# Reading a minibinder interface with UPF0102 protein A2Z30_03530

Our target is the UPF0102 protein A2Z30_03530 from Chloroflexota: MGQRGESLACRALVERGAQILARNVRTPYGELDIVARLGGVLVFAEVKARSNRSFGSPEESLTATKQAHLIASAQHYLAASEQLEADWRIDVVAIEFGPGGETARLEIIENAVRGDRPAAAPSVDA

Our starting design is a minibinder of 63 residues: MPLTDEERRRLKDEGAYFAIFLRNLYYEVKRYARENGDERAEAAASRIEEAHKENAEVMERIK

Folding the sequences together gives this model.
Amino acid sequence: MGQRGESLACRALVERGAQILARNVRTPYGELDIVARLGGVLVFAEVKARSNRSFGSPEESLTATKQAHLIASAQHYLAASEQLEADWRIDVVAIEFGPGGETARLEIIENAVRGDRPAAAPSVDA
Amino acid sequence: MPLTDEERRRLKDEGAYFAIFLRNLYYEVKRYARENGDERAEAAASRIEEAHKENAEVMERIK
């Protein structure tokens, strides 16, 4: 994930009314790319950037394990900042760059990872 | 005894899932305790929150 993609994601969120609270937050479970407040909701935004996909393609799915680390990281941030009762969600900001390095597409996928209940845990038999 | 890279990864994954489980259980038990005025359930919620904090501390050390 490049700084350019993260900066573009932050600008996109700000254009939609968000206040950026933090970037690249380390937790025991992983890193949180962007923490923002939008309309009274804490938004944890995962930035996914690519440089050569067809226009309109959906963003690449996160594995169940990566989703778990993102949820655990968000919950850790909430606990550490004493905001356990806050409304919160996890979004994905999908960015596609064109051949010349221009931004071809930027899409914010709200609630891309369900934070109130994780996807089924990876199979205990997997 | 140091963990192998695979053991560390597996433990971190399990720790993340356990953290989510503890947080979700905390909310459910807390809601139940409030709705029923159940002091034992309130104490249980507190113990679950303590476990959540201890899990995070251990996961931080494993790096």
């Amino acid at each position: 994930m490049g700084q350019r993609g993260e900066s573009l994601a932050c600008r996109a969120l700000v254009e939609r009314g968000a206040q950026i609270l933090a970037r690249n937050v380390r937790t025991p479970y992983g890193e949180l790319d962007i923490v923002a407040r939008l309309g009274g909701v804490l938004v944890f935004a995962e930035v996914k950037a690519r440089s050569n996909r067809s226009f309109g393609s959906p963003e690449e799915s996160l594995t169940a394990t990566k989703q778990a680390h993102l949820i655990a990281s968000a919950q850790h941030y909430l606990a550490a900042s004493e905001q356990l009762e806050a409304d919160w969600r996890i979004d994905v900001v999908a960015i596609e760059f064109g051949p010349g390095g221009e931004t071809a597409r930027l899409e914010i996928i709200e609630n891309a990872v369900r934070g109130d209940r994780p996807a089924a845990a990876p199979s205990v038999d997997a | 005894m140091p963990l192998t890279d695979e053991e560390r990864r597996r433990l971190k994954d399990e720790g993340a899932y356990f953290a989510i489980f503890l947080r979700n259980l905390y909310y459910e038990v807390k809601r139940y305790a409030r709705e029923n005025g159940d002091e034992r359930a309130e104490a249980a919620a507190s113990r679950i929150e303590e476990a959540h904090k201890e899990n995070a501390e251990v996961m931080e050390r494993i790096k």

Let's begin with the site. The target offers a helical surface that includes T65, A68, H69, I71, A72 and Q75, with P28 and Y29 in one neighboring loop and L84 and E85 in another. The binder's first helix lies along that surface, while its second meets the loop carrying Y29.

All structures here are computed, and every verdict on binding is a prediction drawn from a modelled interface, with nothing measured. Each step makes one or two swaps in the parent sequence, meaning the best binder so far.

## The target's helical face and the Y29 loop

We start with I to Q at position 20 and E to V at position 49. Binder I20, on the first helix, rests against target A68, I71 and A72, while E49, on the second, just grazes target L84. The pair ranks far lower, with no reliable bound structure. A polar amide probably suits that nonpolar patch poorly, though this step cannot separate the swaps.

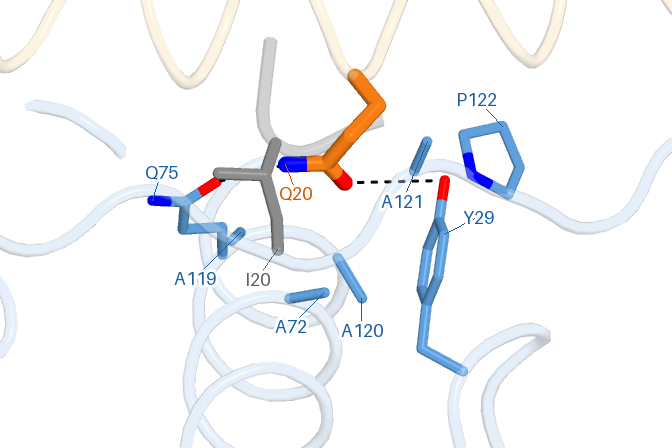
I to Q at position 20 near target Y29, A72 and Q75, with the old side chain gray, the new one orange and target residues blue. Each close-up shows one of several predicted models, with close polar atoms joined by dashes; a bond that most other predictions lack is treated as absent in the text.

Next comes D to Q at position 13, where the first helix's aspartate leans on target T65 and hydrogen bonds to target H69. The modelled interface deteriorates sharply, and the binder's placement becomes uncertain. Glutamine can also hydrogen bond, so aspartate's shorter reach or negative charge may be what matters.

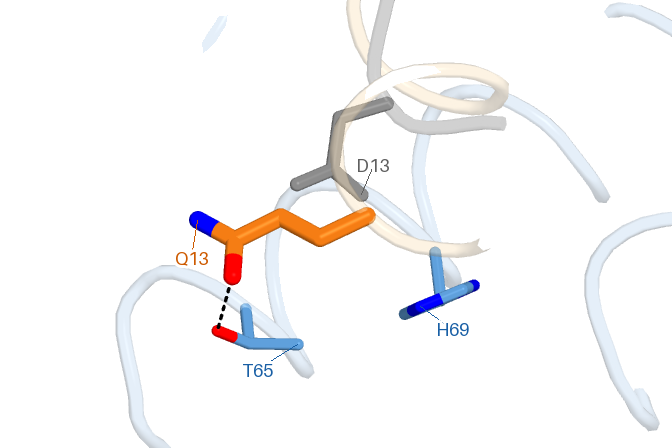
D to Q at position 13, beside target T65 and H69.

Now take I to E at position 20 on its own, again replacing the side chain that covers target A68, I71 and A72. It underperforms badly in silico and yields no dependable pose. Burying a carboxylate among hydrocarbon side chains is likely costly, since it gives up water without finding a charged partner.

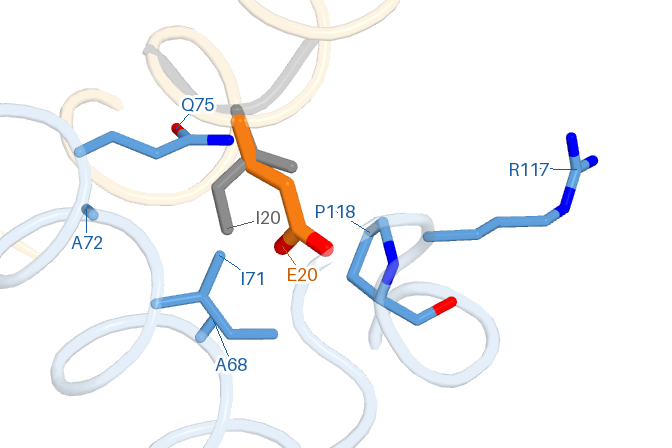
I to E at position 20, overlaid on the parent's pose, with target A68, I71 and A72.

We then pair G to Y at position 15 with M to F at position 59. The glycine, on the first helix, hardly reaches target Y29, and the methionine, on the second, sits against it. This variant ranks far worse. It has no trustworthy pose to inspect, but adding two rings could crowd the target tyrosine or disturb the binder's own packing.

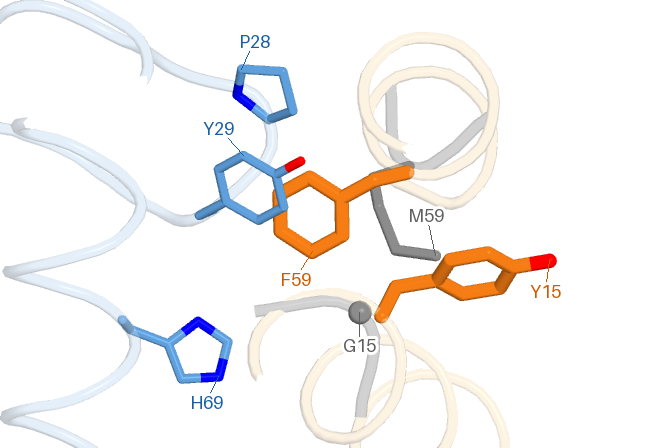
G to Y at position 15 and M to F at position 59, overlaid on the parent's pose, with target P28, Y29 and H69.

What about A to F at position 56? This second-helix alanine hydrogen bonds to target Y29 through its backbone. The ranking falls a long way, and no convincing complex emerges. A backbone bond requires a close approach, which a bulky ring may prevent.

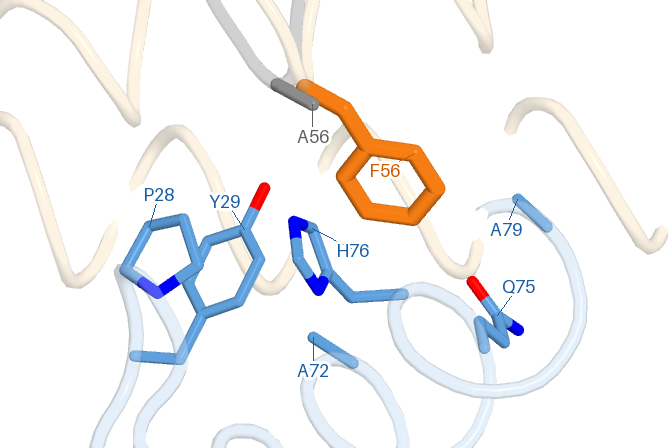
A to F at position 56, near target P28, Y29 and H76.

Back on the first helix, we try Y in place of the isoleucine lying on target A68, I71 and A72. I to Y at position 20 ranks far below the parent sequence, with the binding geometry unresolved. Tyrosine has plenty of nonpolar surface, so I suspect its size, flat shape or hydroxyl fits poorly.

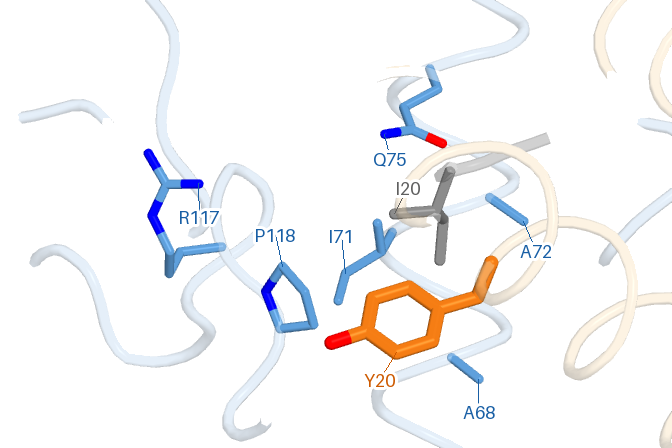
I to Y at position 20, with target A68, I71, A72 and Q75.

A helical turn away is A to T at position 16, where the alanine's methyl group meets target H69. Here the modelled interface deteriorates severely, leaving no contacts we can trust. Threonine branches next to the backbone, which may crowd the histidine and also favors a helix less than alanine does.

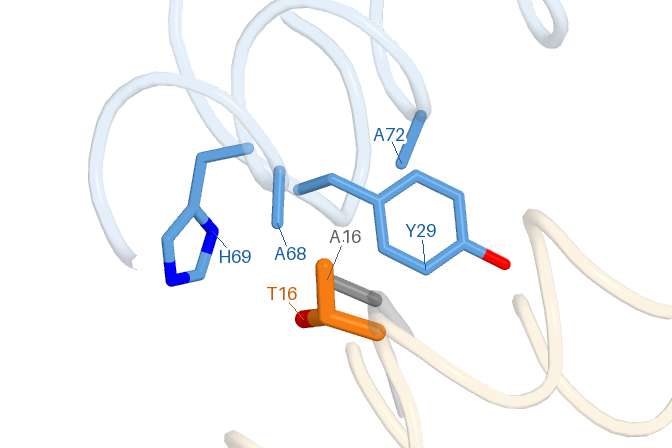
A to T at position 16, among target Y29, A68, H69 and A72.

Consider K to S at position 12, a first-helix lysine that only brushes target P28 and H69. The variant outperforms the starting design in silico and becomes the parent sequence. Serine itself scarcely reaches target H69, but binder M59 and K63 now settle against target P28. Removing a long, charged side chain may let that loop nestle closer.

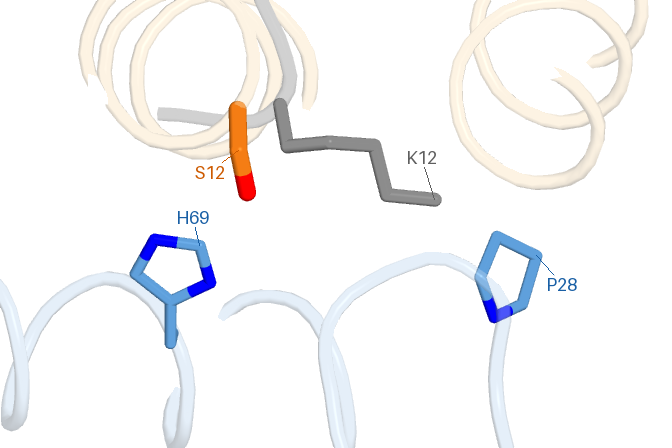
K to S at position 12, with target P28 and H69.

## Around target Q75 and the flanking loops

With S12 in place, we combine R to N at position 34 and A to V at position 56. In this parent, the first-helix arginine forms a salt bridge with target E85, and the alanine touches target P28. The result ranks much lower and cannot be placed with confidence. Either the loss of the positive charge or valine's extra bulk could be responsible.

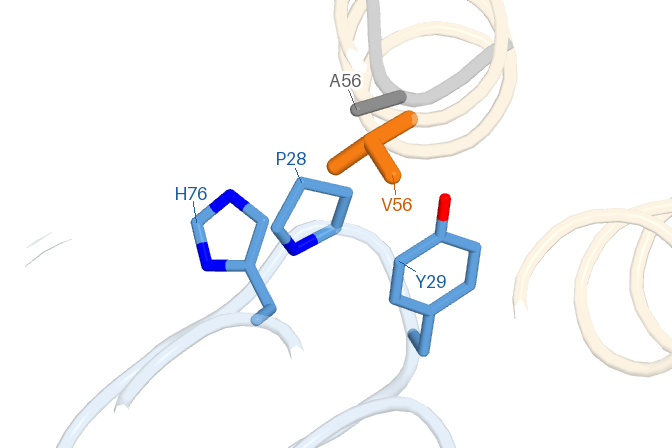
A to V at position 56, overlaid on the parent's pose, with target P28, Y29 and H76.

The next swap is R to K at position 23, where a first-helix arginine stretches across target Q75 and L84. Lysine ranks worse. It keeps the contact with Q75 but loses L84. Since the charge is unchanged, the difference probably lies in how much surface the side chain covers.

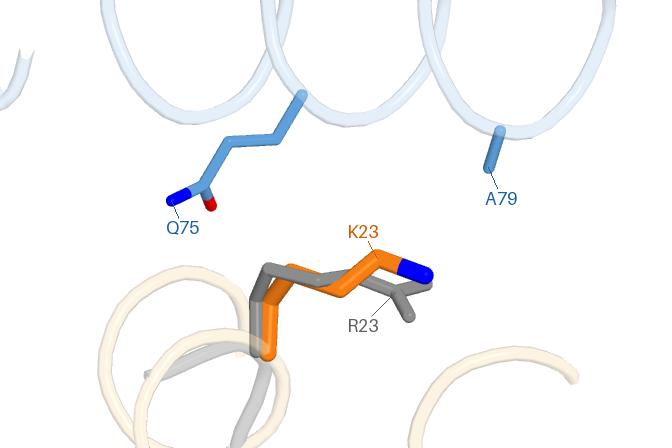
R to K at position 23, with the parent overlaid on the new pose, near target Q75 and A79.

Now we make R to H at position 23 together with Y to R at position 27. Binder R23 spans target Q75 and L84, while Y27, a turn along, rests on L84 and hydrogen bonds to its backbone. The modelled interface improves, and both swaps carry forward.

Binder H23 touches target Q75, and R27 preserves the backbone bond while adding a salt bridge to target E85. Hydrogen bonds also form from binder N24 to target Q75 and from the binder's A56 backbone to target Y29. The new charge pair is a plausible explanation, but neither swap is tested alone.

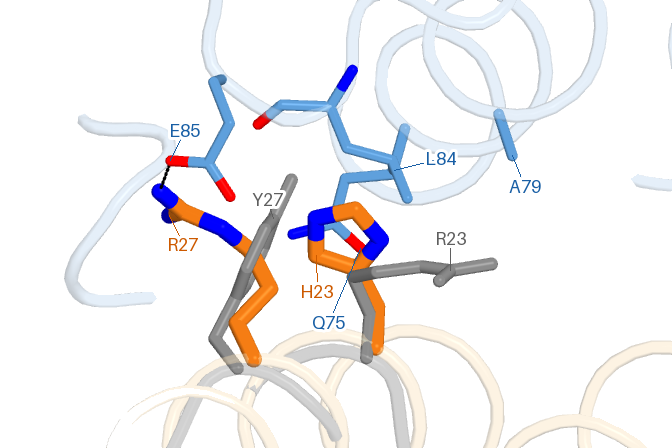
R to H at position 23 and Y to R at position 27, with target Q75, A79, L84 and E85.

From that parent sequence we try A to V at position 19 and N to D at position 55. Both face target Y29, the alanine touching it from the first helix and the asparagine hydrogen bonding from the second. Together they underperform heavily in silico.

Binder V19 reaches target Y29 and A72, D55 keeps the hydrogen bond, and S12 and H52 pick up contacts. However, binder D13 and A16 lose their packing against target T65 and H69, and binder N24 loses its bond to target Q75. The pair may shift how the whole binder sits, so added contacts need not mean a better fit.

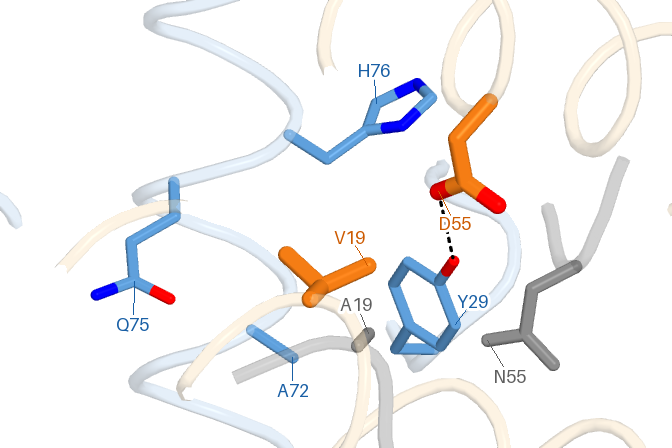
A to V at position 19 and N to D at position 55, with target Y29, A72, Q75 and H76.

Our next pair is N to L at position 24 and A to M at position 56. The asparagine hydrogen bonds to target Q75, while the alanine meets target P28 and bonds through its backbone to Y29. This design ranks far worse.

Leucine only skims target R117 and P118, and methionine lies against target P28 and H76 without the backbone bond. Binder R27's salt bridge and N55's hydrogen bond disappear too. Crowding at position 56 would fit the phenylalanine and valine results, though the lost amide at position 24 may contribute.

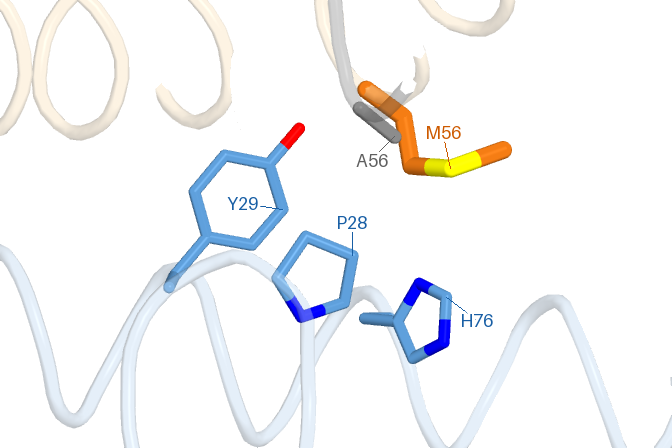
A to M at position 56, beside target P28, Y29 and H76.

Then we have I to V at position 20 with H to N at position 23. The isoleucine covers target A68, I71 and A72, and the histidine touches target Q75. The variant ranks lower. Valine trades target A68 for P118, and asparagine stays on Q75. Binder Y17 gains hydrogen bonds to target T65, but R27 loses its salt bridge. The smaller side chains may cover the helix less fully, though we cannot say which matters more.

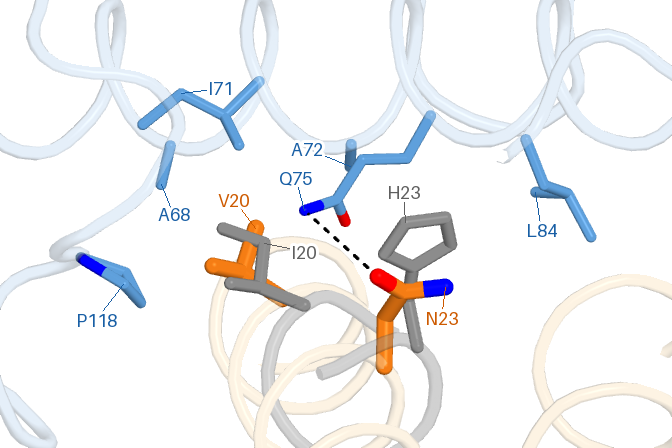
I to V at position 20 and H to N at position 23, with target A68, I71, A72, Q75 and P118.

Take H to F at position 23, replacing the ring that sits against target Q75. Phenylalanine ranks higher and joins the parent sequence. It contacts target L78, A79 and L84 as well as Q75. Binder Y26 also meets target L84 and binder R34 pairs with target E85, although M59 comes away from target P28. This largely nonpolar patch seems to suit a hydrophobic ring better than the polar or charged side chains tried here.

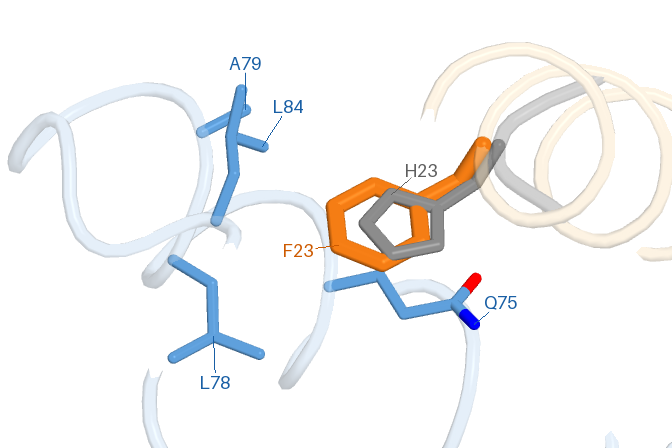
H to F at position 23, with target Q75, L78, A79 and L84.

## Beside target A68 and P28

Keeping F23, we make Y to M at position 17, where a first-helix tyrosine leans on target A68. The ranking is essentially unchanged, and the parent sequence keeps its tyrosine. Methionine makes only a glancing contact with A68, suggesting that the ring's packing contributes little.

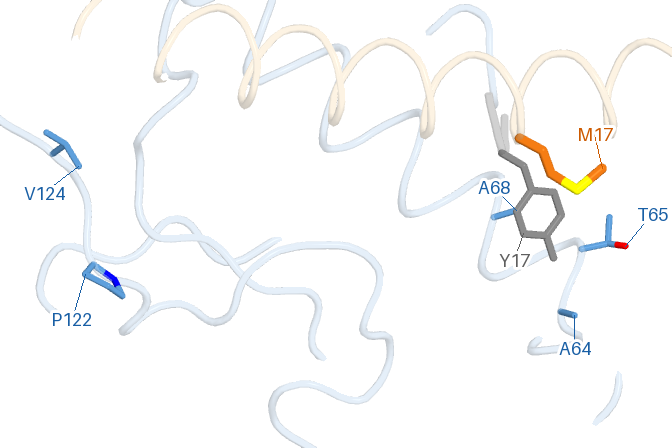
Y to M at position 17, near target A64, T65 and A68.

We follow with Y to N at position 17 and I to R at position 20. Both original residues touch target A68, and the isoleucine also covers I71 and A72. The modelled interface deteriorates drastically, with no credible pose. A long, charged arginine on that patch is the likelier culprit, given the other swaps at position 20, but asparagine may share the blame.

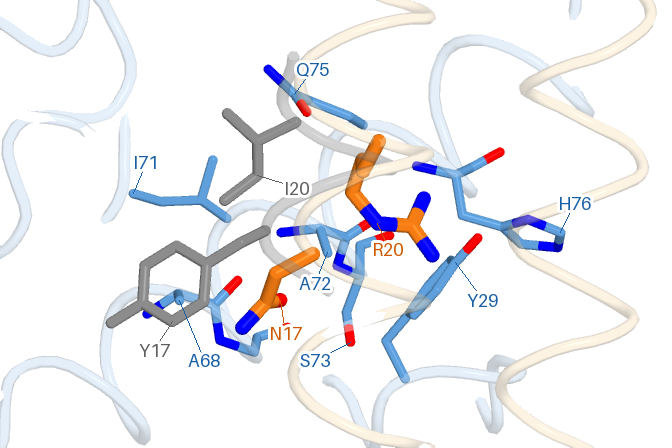
Y to N at position 17 and I to R at position 20, overlaid on the parent's pose, with target A68, H69, I71 and A72.

On the second helix, M to Y at position 59 replaces the methionine resting against target Y29. It underperforms by a wide margin in silico. The new tyrosine still touches Y29, so the contacts do not explain the drop. Perhaps flexible methionine fits where a rigid ring cannot, which would agree with the earlier pair containing F59.

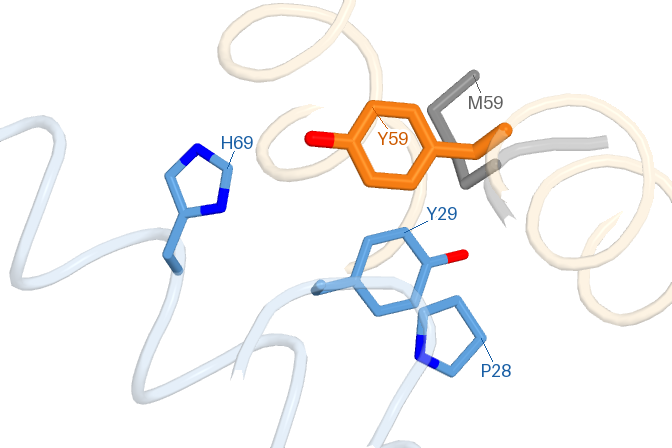
M to Y at position 59, with target P28, Y29 and H69.

At the binder's C terminus we try K to T at position 63. This lysine lies against target P28 and hydrogen bonds to the backbone of target T27. The variant ranks about level with its parent, so lysine stays. Threonine loses the bond and only grazes P28, while binder R27 gains contact with target E85 and a hydrogen bond to the backbone of A86. Those gains may offset the loss, or the terminal contacts may matter little.

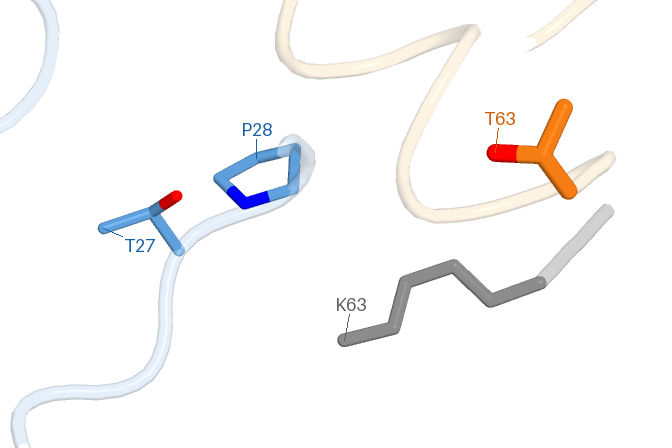
K to T at position 63, beside target T27 and P28.

## The interface as a whole

The best design in the series has this sequence: MPLTDEERRRLSDEGAYFAIFLFNLYREVKRYARENGDERAEAAASRIEEAHKENAEVMERIK

Relative to the start, it carries K to S at position 12, R to F at position 23 and Y to R at position 27. It ranks far higher than the starting design, and its interface is predicted with confidence.

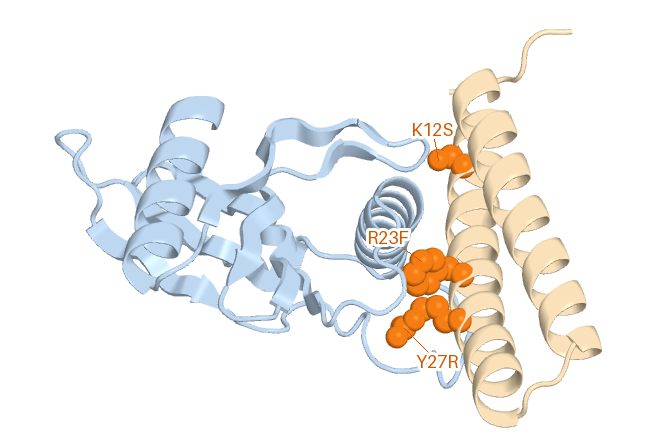
The whole final complex, with the target pale blue, the binder pale orange and side chains that differ from the start as orange spheres.

So what does this target want? On its helical face, the predictions favor well-fitted hydrophobic side chains: binder I20 over target A68, I71 and A72, and binder F23 across target Q75, L78, A79 and L84. Near target H69 they favor aspartate at binder position 13, alanine at 16, and serine over lysine at 12.

Polar contacts border that core in the best model. Binder N24 bonds to target Q75, R27 to the backbone of target L84, and R34 pairs with target E85. Target Y29 is surrounded by the binder's small A19 and A56, hydrogen-bonding N55 and flexible M59. The evidence at positions 19, 24, 27, 34 and 55 comes only from paired swaps, so treat those preferences as less certain.

The predictions argue against charged, polar or bulky replacements at position 20, added bulk at 16 or 56, and an aromatic ring at 59. Positions 17 and 63 look more forgiving, at least toward methionine and threonine respectively.